User: The target is a SWIM-type domain-containing protein from Thermus.

Target sequence: MPLKERLFQTLSKLEKAKALLGKVHPVAGMDGIFVVESEAQPGKRYLVDLEAETCTCPAYAQGKTRPCKHQVAVVLSLWLREKRERAQARTEARAAERPVA

Starting minibinder: GGGGDDDDDDEYRFLLRILGLKPDSPDLMAYEVMMEAFLEVIRDLVRDASRRTLRIIARIIRRAIRFVRAQGMRRLYRRYRRILRVVRRRLS

Computed backbone of the complex, before any changes:
Amino acid sequence: MPLKERLFQTLSKLEKAKALLGKVHPVAGMDGIFVVESEAQPGKRYLVDLEAETCTCPAYAQGKTRPCKHQVAVVLSLWLREKRERAQARTEARAAERPVA
Amino acid sequence: GGGGDDDDDDEYRFLLRILGLKPDSPDLMAYEVMMEAFLEVIRDLVRDASRRTLRIIARIIRRAIRFVRAQGMRRLYRRYRRILRVVRRRLS
């Protein structure tokens, strides 16, 4: 596959995953397992397993799209959460610093 | 235990406190309530899953069984084992 097509496919997948960011839900006690709401079928939900690198959606199961947009959305959700937490920790550390004379 | 990290949870609660926010019980909901809700997600997926998808779900169910057993959730343990048997029967 030519580079241009690979890049556009990646960008398209990222755009679809951005639409899913509010629909990613961790499962407490099940590290690395996430529930992702379907965009196409309201009420339908899929499971992403980061450790096994799997998703229960049809696109992944058929092998046509890997990683699928649901897997990408999970990874993006974790990355954004980590960045937010690091930024909050830096703000807290700076606020706790003593003034210099 | 097999659950989330205690250090991360403690740090999250500390951040909420210094920000003037309080921890929300639904955000820190008991594992038993979460695993009941998770079982319903699994049941929905199993209802119309292909064989390939059922293999993926079975792997996740086995992890859920390990977790609920470790937590002493005997009723949920039996329910997760029951759905695993359903999945295995469809894969046979």
């Amino acid at each position: 596959m030519p580079l241009k097509e690979r890049l556009f496919q990646t960008l398209s997948k990222l755009e679809k995953a951005k639409a899913l960011l509010g629909k990613v839900h961790p499962v407490a006690g099940m590290d690395g397992i996430f529930v992702v709401e379907s965009e196409a079928q309201p009420g339908k939900r899929y499971l992403v397993d980061l450790e096994a690198e799997t998703c229960t959606c049809p696109a992944y199961a058929q092998g046509k799209t890997r990683p699928c947009k649901h897997q990408v959305a999970v990874v993006l959700s974790l990355w954004l959460r980590e960045k937010r937490e690091r930024a909050q920790a830096r703000t807290e550390a700076r606020a706790a610093e003593r003034p210099v004379a | 235990g097999g659950g989330g990290d205690d250090d991360d949870d403690d740090e999250y609660r500390f951040l909420l406190r210094i920000l003037g926010l309080k921890p929300d019980s639904p955000d820190l909901m008991a594992y038993e309530v979460m695993m009941e809700a998770f079982l319903e997600v699994i049941r929905d997926l199993v209802r119309d899953a292909s064989r390939r998808t059922l293999r993926i779900i079975a792997r996740i169910i086995r992890r859920a069984i390990r977790f609920v057993r470790a937590q002493g959730m005997r009723r949920l343990y039996r329910r997760y084992r029951r759905i695993l048997r359903v999945v295995r029967r469809r894969l046979s």

All structures and binding effects here are computed predictions, not measurements.

The first trial mutates the binder from A to F at position 37, in helix 2, where alanine has no lasting target contact. Does that undermine what the reference, our best design so far, already does well?

Expert: Yes, it undermines predicted binding, so the starting design remains the reference. The variant cannot be placed reliably on the target, perhaps because the ring needs more room than this site offers.

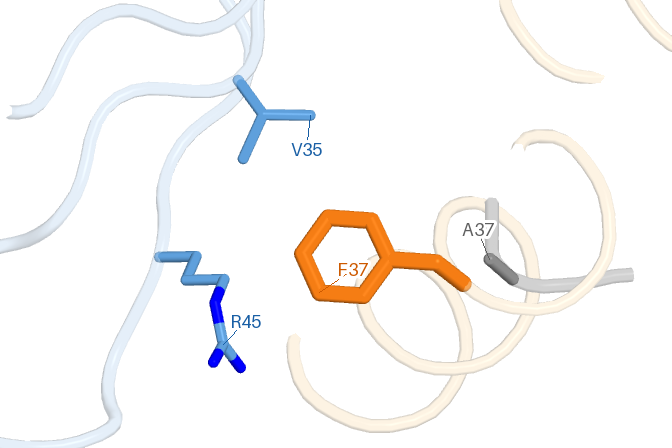
A to F at position 37, with the old side chain gray, the new one orange, and target V35 and R45 blue. Dashes in these pictures mark polar contacts in a single prediction; the text goes by what most predictions agree on, which may be fewer bonds.

User: I'm considering ordering R to Q at position 52, in helix 3, where arginine only grazes target A61 and Q62. Does it bind better or worse than the reference?

Expert: Far better, the predictions say, and it becomes the reference. Q52 rests against target A61. A shorter, neutral side chain probably settles there more easily than a long, charged one.

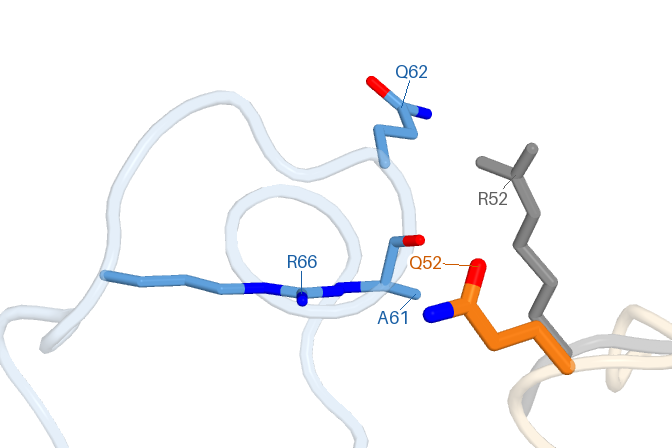
R to Q at position 52, with target A61, Q62 and R66.

User: How's binding affected by T to N at position 53, where the helix 3 threonine lies against target T56?

Expert: Very negatively, as modelled, so T53 stays. No dependable binding arrangement emerges. Asparagine lacks threonine's branched shape and methyl group, which may be what fits against target T56.

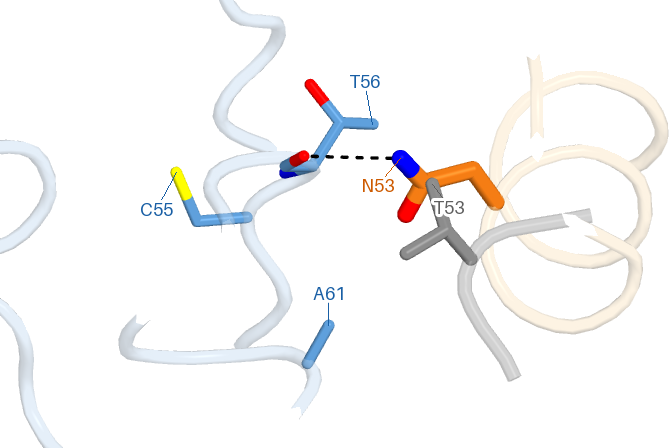
T to N at position 53, with target C55, T56 and A61.

User: In helix 1, binder D5 has no consistent target partner. Would D to G at position 5 strengthen the grip?

Expert: No, predicted binding stays roughly where it was, and D5 is kept. The binder shifts, but glycine finds no partner either, so there seems little to gain or lose.

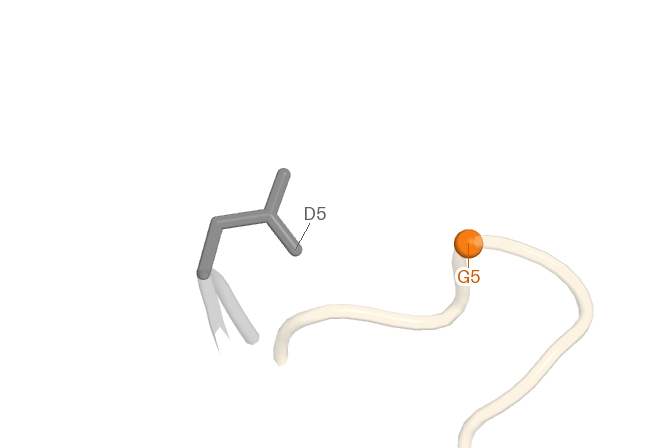
D to G at position 5, with the old binder overlaid on the new pose.

User: Good or bad for binding: I to A at position 42, in helix 2, where isoleucine just brushes target L47?

Expert: Very bad, by prediction, so I42 stays. The complex becomes uncertain. Such a faint contact hardly explains the loss; isoleucine may instead support the binder's own fold.

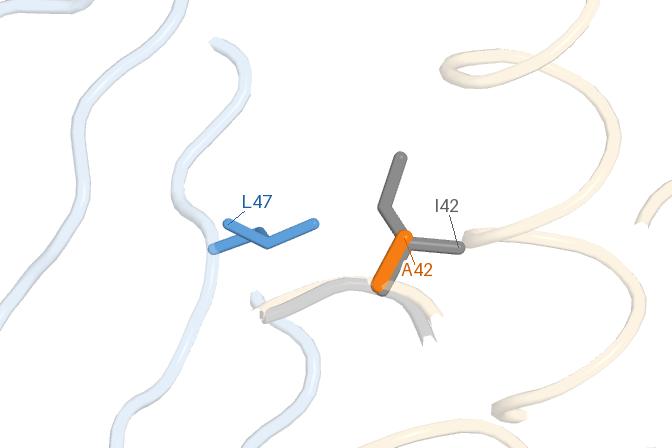
I to A at position 42, with target L47.

User: Binder L45, in helix 2, presses against target L47 and T56. Does L to E at position 45 undermine the reference?

Expert: Yes, predicted binding falls sharply, and leucine is retained. The variant has no convincing placement, likely because burying a charge against a nonpolar patch is costly.

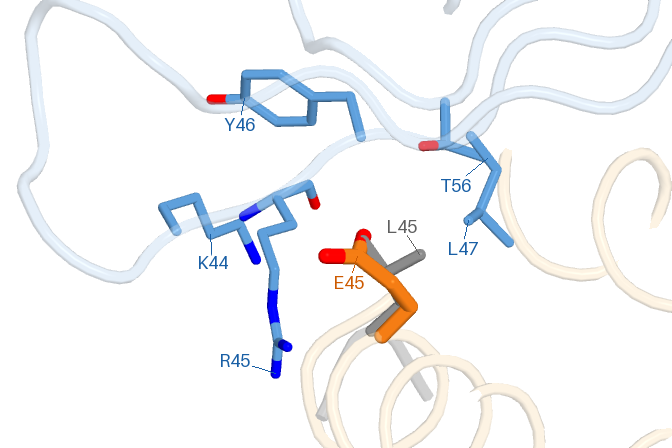
L to E at position 45, with target Y46, L47 and T56.

User: Binder D24 sits in a loop without a stable target contact. If I order D to P at position 24, should I expect better or worse binding?

Expert: Neither; expect about the same, so the reference stands. The binder repositions and P24 meets target S77 and L80, but those contacts bring no evident advantage.

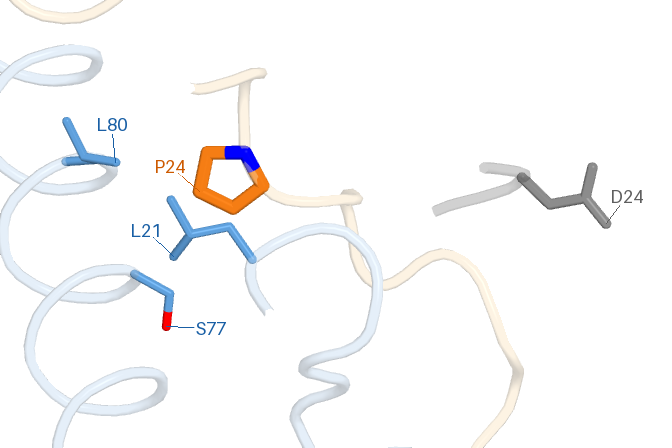
D to P at position 24, with target L21, S77 and L80 and the old binder overlaid on the new pose.

User: How's binding affected by E to R at position 11, in helix 1, where glutamate skims target H25?

Expert: Negatively, with a large predicted drop, so E11 stays. Arginine holds no steady contact. Losing so light a touch explains little, though the reversed charge may be unwelcome near the target's basic residues.

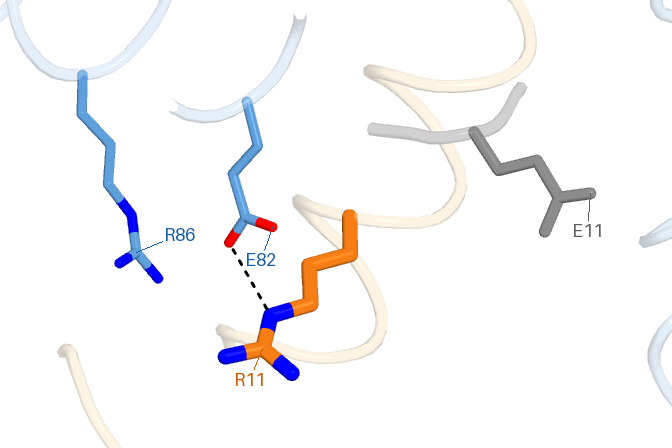
E to R at position 11, with target E82 and R86 and the old binder overlaid on the new pose.

User: Binder V41, in helix 2, leans on target R45. Would V to A at position 41 tighten the grip?

Expert: No, it greatly weakens the modelled grip, and valine is kept. The binder moves, and alanine scarcely reaches target R45. Valine's bulk probably helps cover the nonpolar stretch of that arginine.

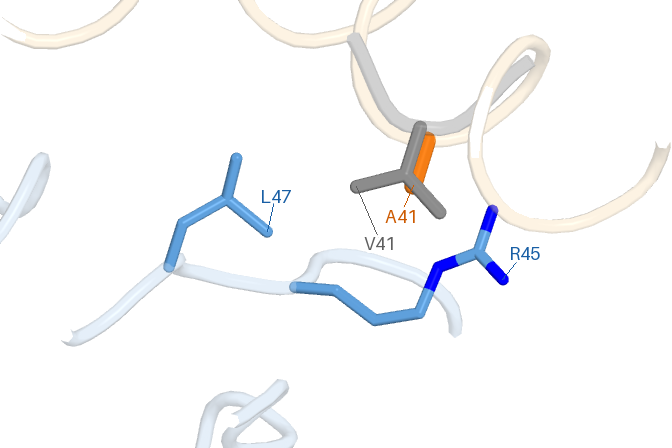
V to A at position 41, with target R45 and L47.

User: Good or bad: F to L at position 67, in helix 3, where the ring lies on target G29?

Expert: Bad, by a wide computed margin, so F67 remains. No trustworthy complex is predicted. Glycine leaves its backbone exposed, and a flat ring plausibly covers that better than branched leucine.

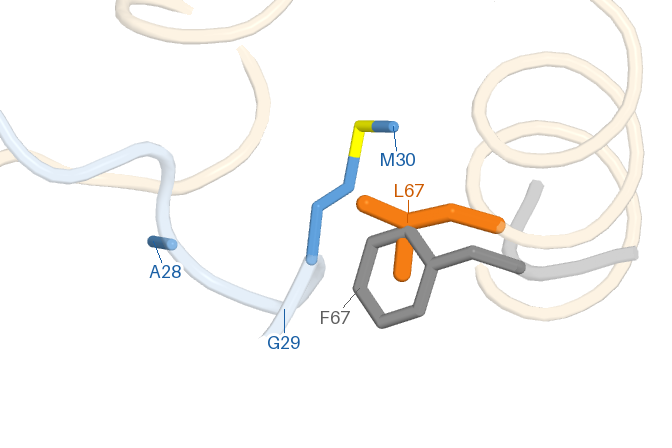
F to L at position 67, with target A28, G29 and M30.

User: Binder F38, in helix 2, nestles among target V27, M30, I33, V35 and L47. Does F to L at position 38 undermine the reference?

Expert: No, it builds on it, improving predicted binding, and joins Q52 in the reference. L38 keeps target V27, M30 and L47. The binder shifts, bringing its V41 onto target V35 and its R63 onto target M30. A smaller hydrophobic residue may let both helices seat better.

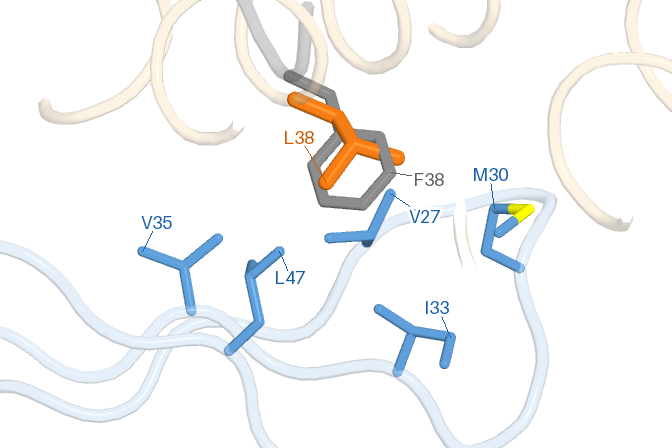
F to L at position 38, with target V27, M30, I33, V35 and L47.

User: I could order A to S at position 30, a loop site with no regular target contact. Better or worse than the reference?

Expert: Neither; predicted binding is about equal, and A30 stays. Serine doesn't engage the target either, so its hydroxyl apparently adds nothing.

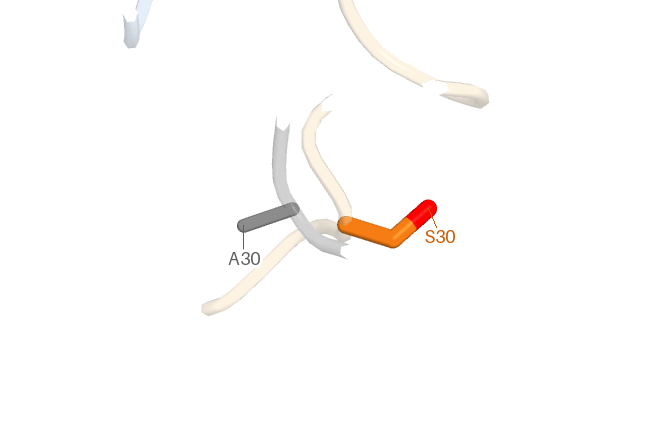
A to S at position 30 of the binder.

User: In helix 3, binder R63 touches target M30 and I33, hydrogen-bonds to the target's D31 backbone, and forms salt bridges with its D49 and E51. How's binding affected by R to E at position 63?

Expert: Very negatively in the predictions, so arginine is kept. The variant finds no reliable docking position. Glutamate cannot donate that hydrogen bond and probably repels the acidic pair.

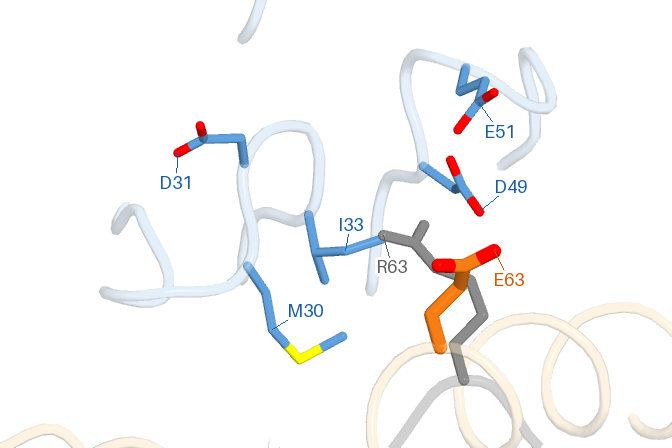
R to E at position 63, with target M30, D31, I33, D49 and E51.

User: Binder D44, in helix 2, forms a salt bridge with target K44. Would D to A at position 44 strengthen the hold?

Expert: No, it weakens the predicted hold, and D44 stays. Alanine has no lasting contact, and binder D48 also loses its bridge to target K44, suggesting the aspartates secure that lysine together.

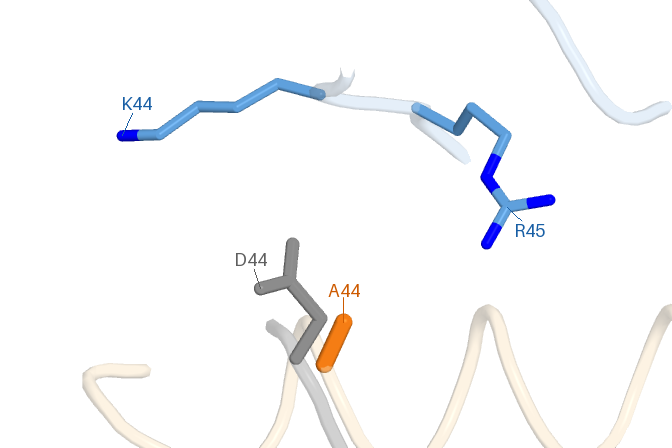
D to A at position 44, with target K44 and R45.

User: Good or bad: R to Q at position 59, in helix 3, where arginine forms a salt bridge with target D49 and touches target A52?

Expert: Bad for computed binding, so R59 remains. Glutamine maintains neither contact, presumably lacking both the charge and the reach.

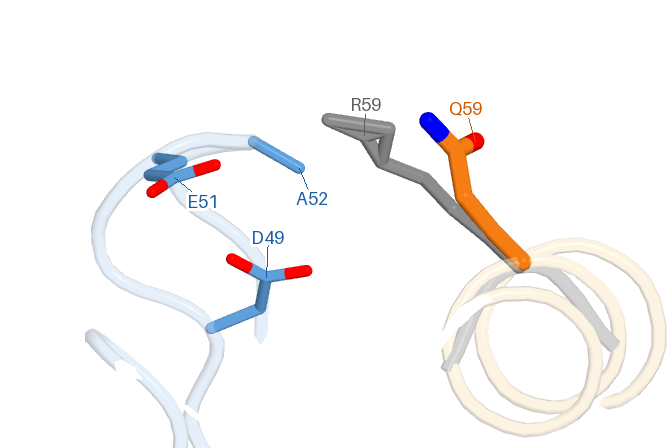
R to Q at position 59, with target D49, E51 and A52.

User: Binder M34, in a loop, rests on target A28. Does M to S at position 34 undermine the reference?

Expert: No, it builds on it with a large predicted gain and is carried forward. Serine has no steady target contact, and binder Y31 leaves target A28 and G29. In helix 1, however, binder D8 gains a salt bridge to target K83, while binder E11 lies against target W79 and hydrogen-bonds to it. The smaller residue may let the loop rearrange so that helix 1 can engage.

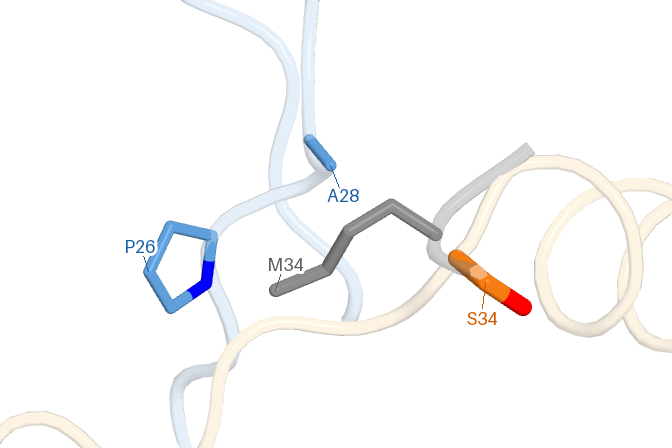
M to S at position 34, with target P26 and A28.

User: The backbone of binder loop residue S25 hydrogen-bonds to target R84. Before I order S to M at position 25, does it bind better or worse?

Expert: Neither; it is predicted to be about the same, and S25 stays. Methionine only brushes target R84, and the contacts don't explain why that trade costs so little.

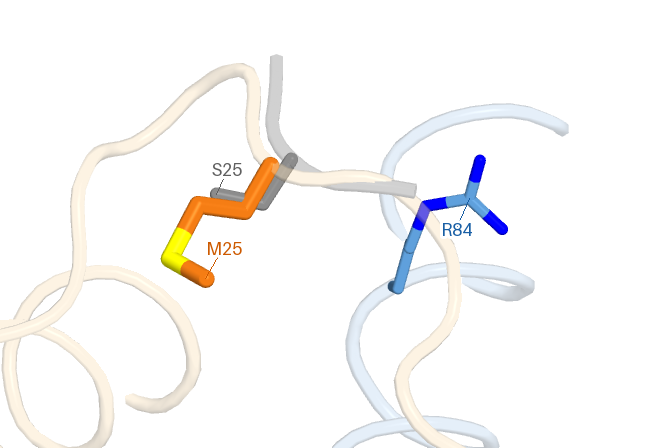
S to M at position 25, with target R84.

User: Which design is best overall?

Expert: The one combining R to Q at position 52, F to L at position 38 and M to S at position 34. It has a confidently modelled interface and is predicted to bind far better than the start.

Its sequence: GGGGDDDDDDEYRFLLRILGLKPDSPDLMAYEVSMEALLEVIRDLVRDASRQTLRIIARIIRRAIRFVRAQGMRRLYRRYRRILRVVRRRLS

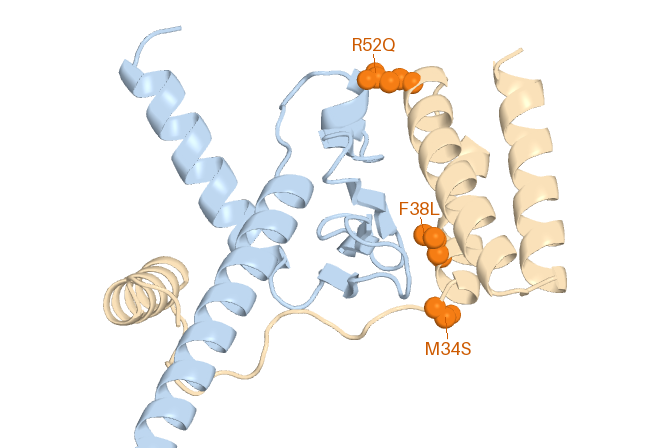
The final complex, with the target pale blue, the binder pale orange and the mutated side chains as orange spheres.

User: What does this target want from a binder?

Expert: The predictions favor a hydrophobic center, with binder L38, V41 and L45 covering target V27, V35 and L47, and I42 possibly supporting the fold. Fit matters: leucine beats phenylalanine at position 38, while the reverse holds at 67, over target G29. Nearby, they favor threonine at 53 against target T56 and neutral glutamine at 52 against target A61.

Around that center, they favor complementary charges: binder R59 and R63 facing the target's acidic D49 and E51 patch, and binder D44 and D48 facing its basic K44 and R45. Small, polar serine at 34 appears to help acidic helix 1, including D8 and E11, reach the target helix bearing W79 and K83.

They disfavor reversing the binder's charges at 11 or 63, neutralizing 44 or 59, putting an acid at 45, trimming 41 or 42 to alanine, and adding a bulky ring at 37.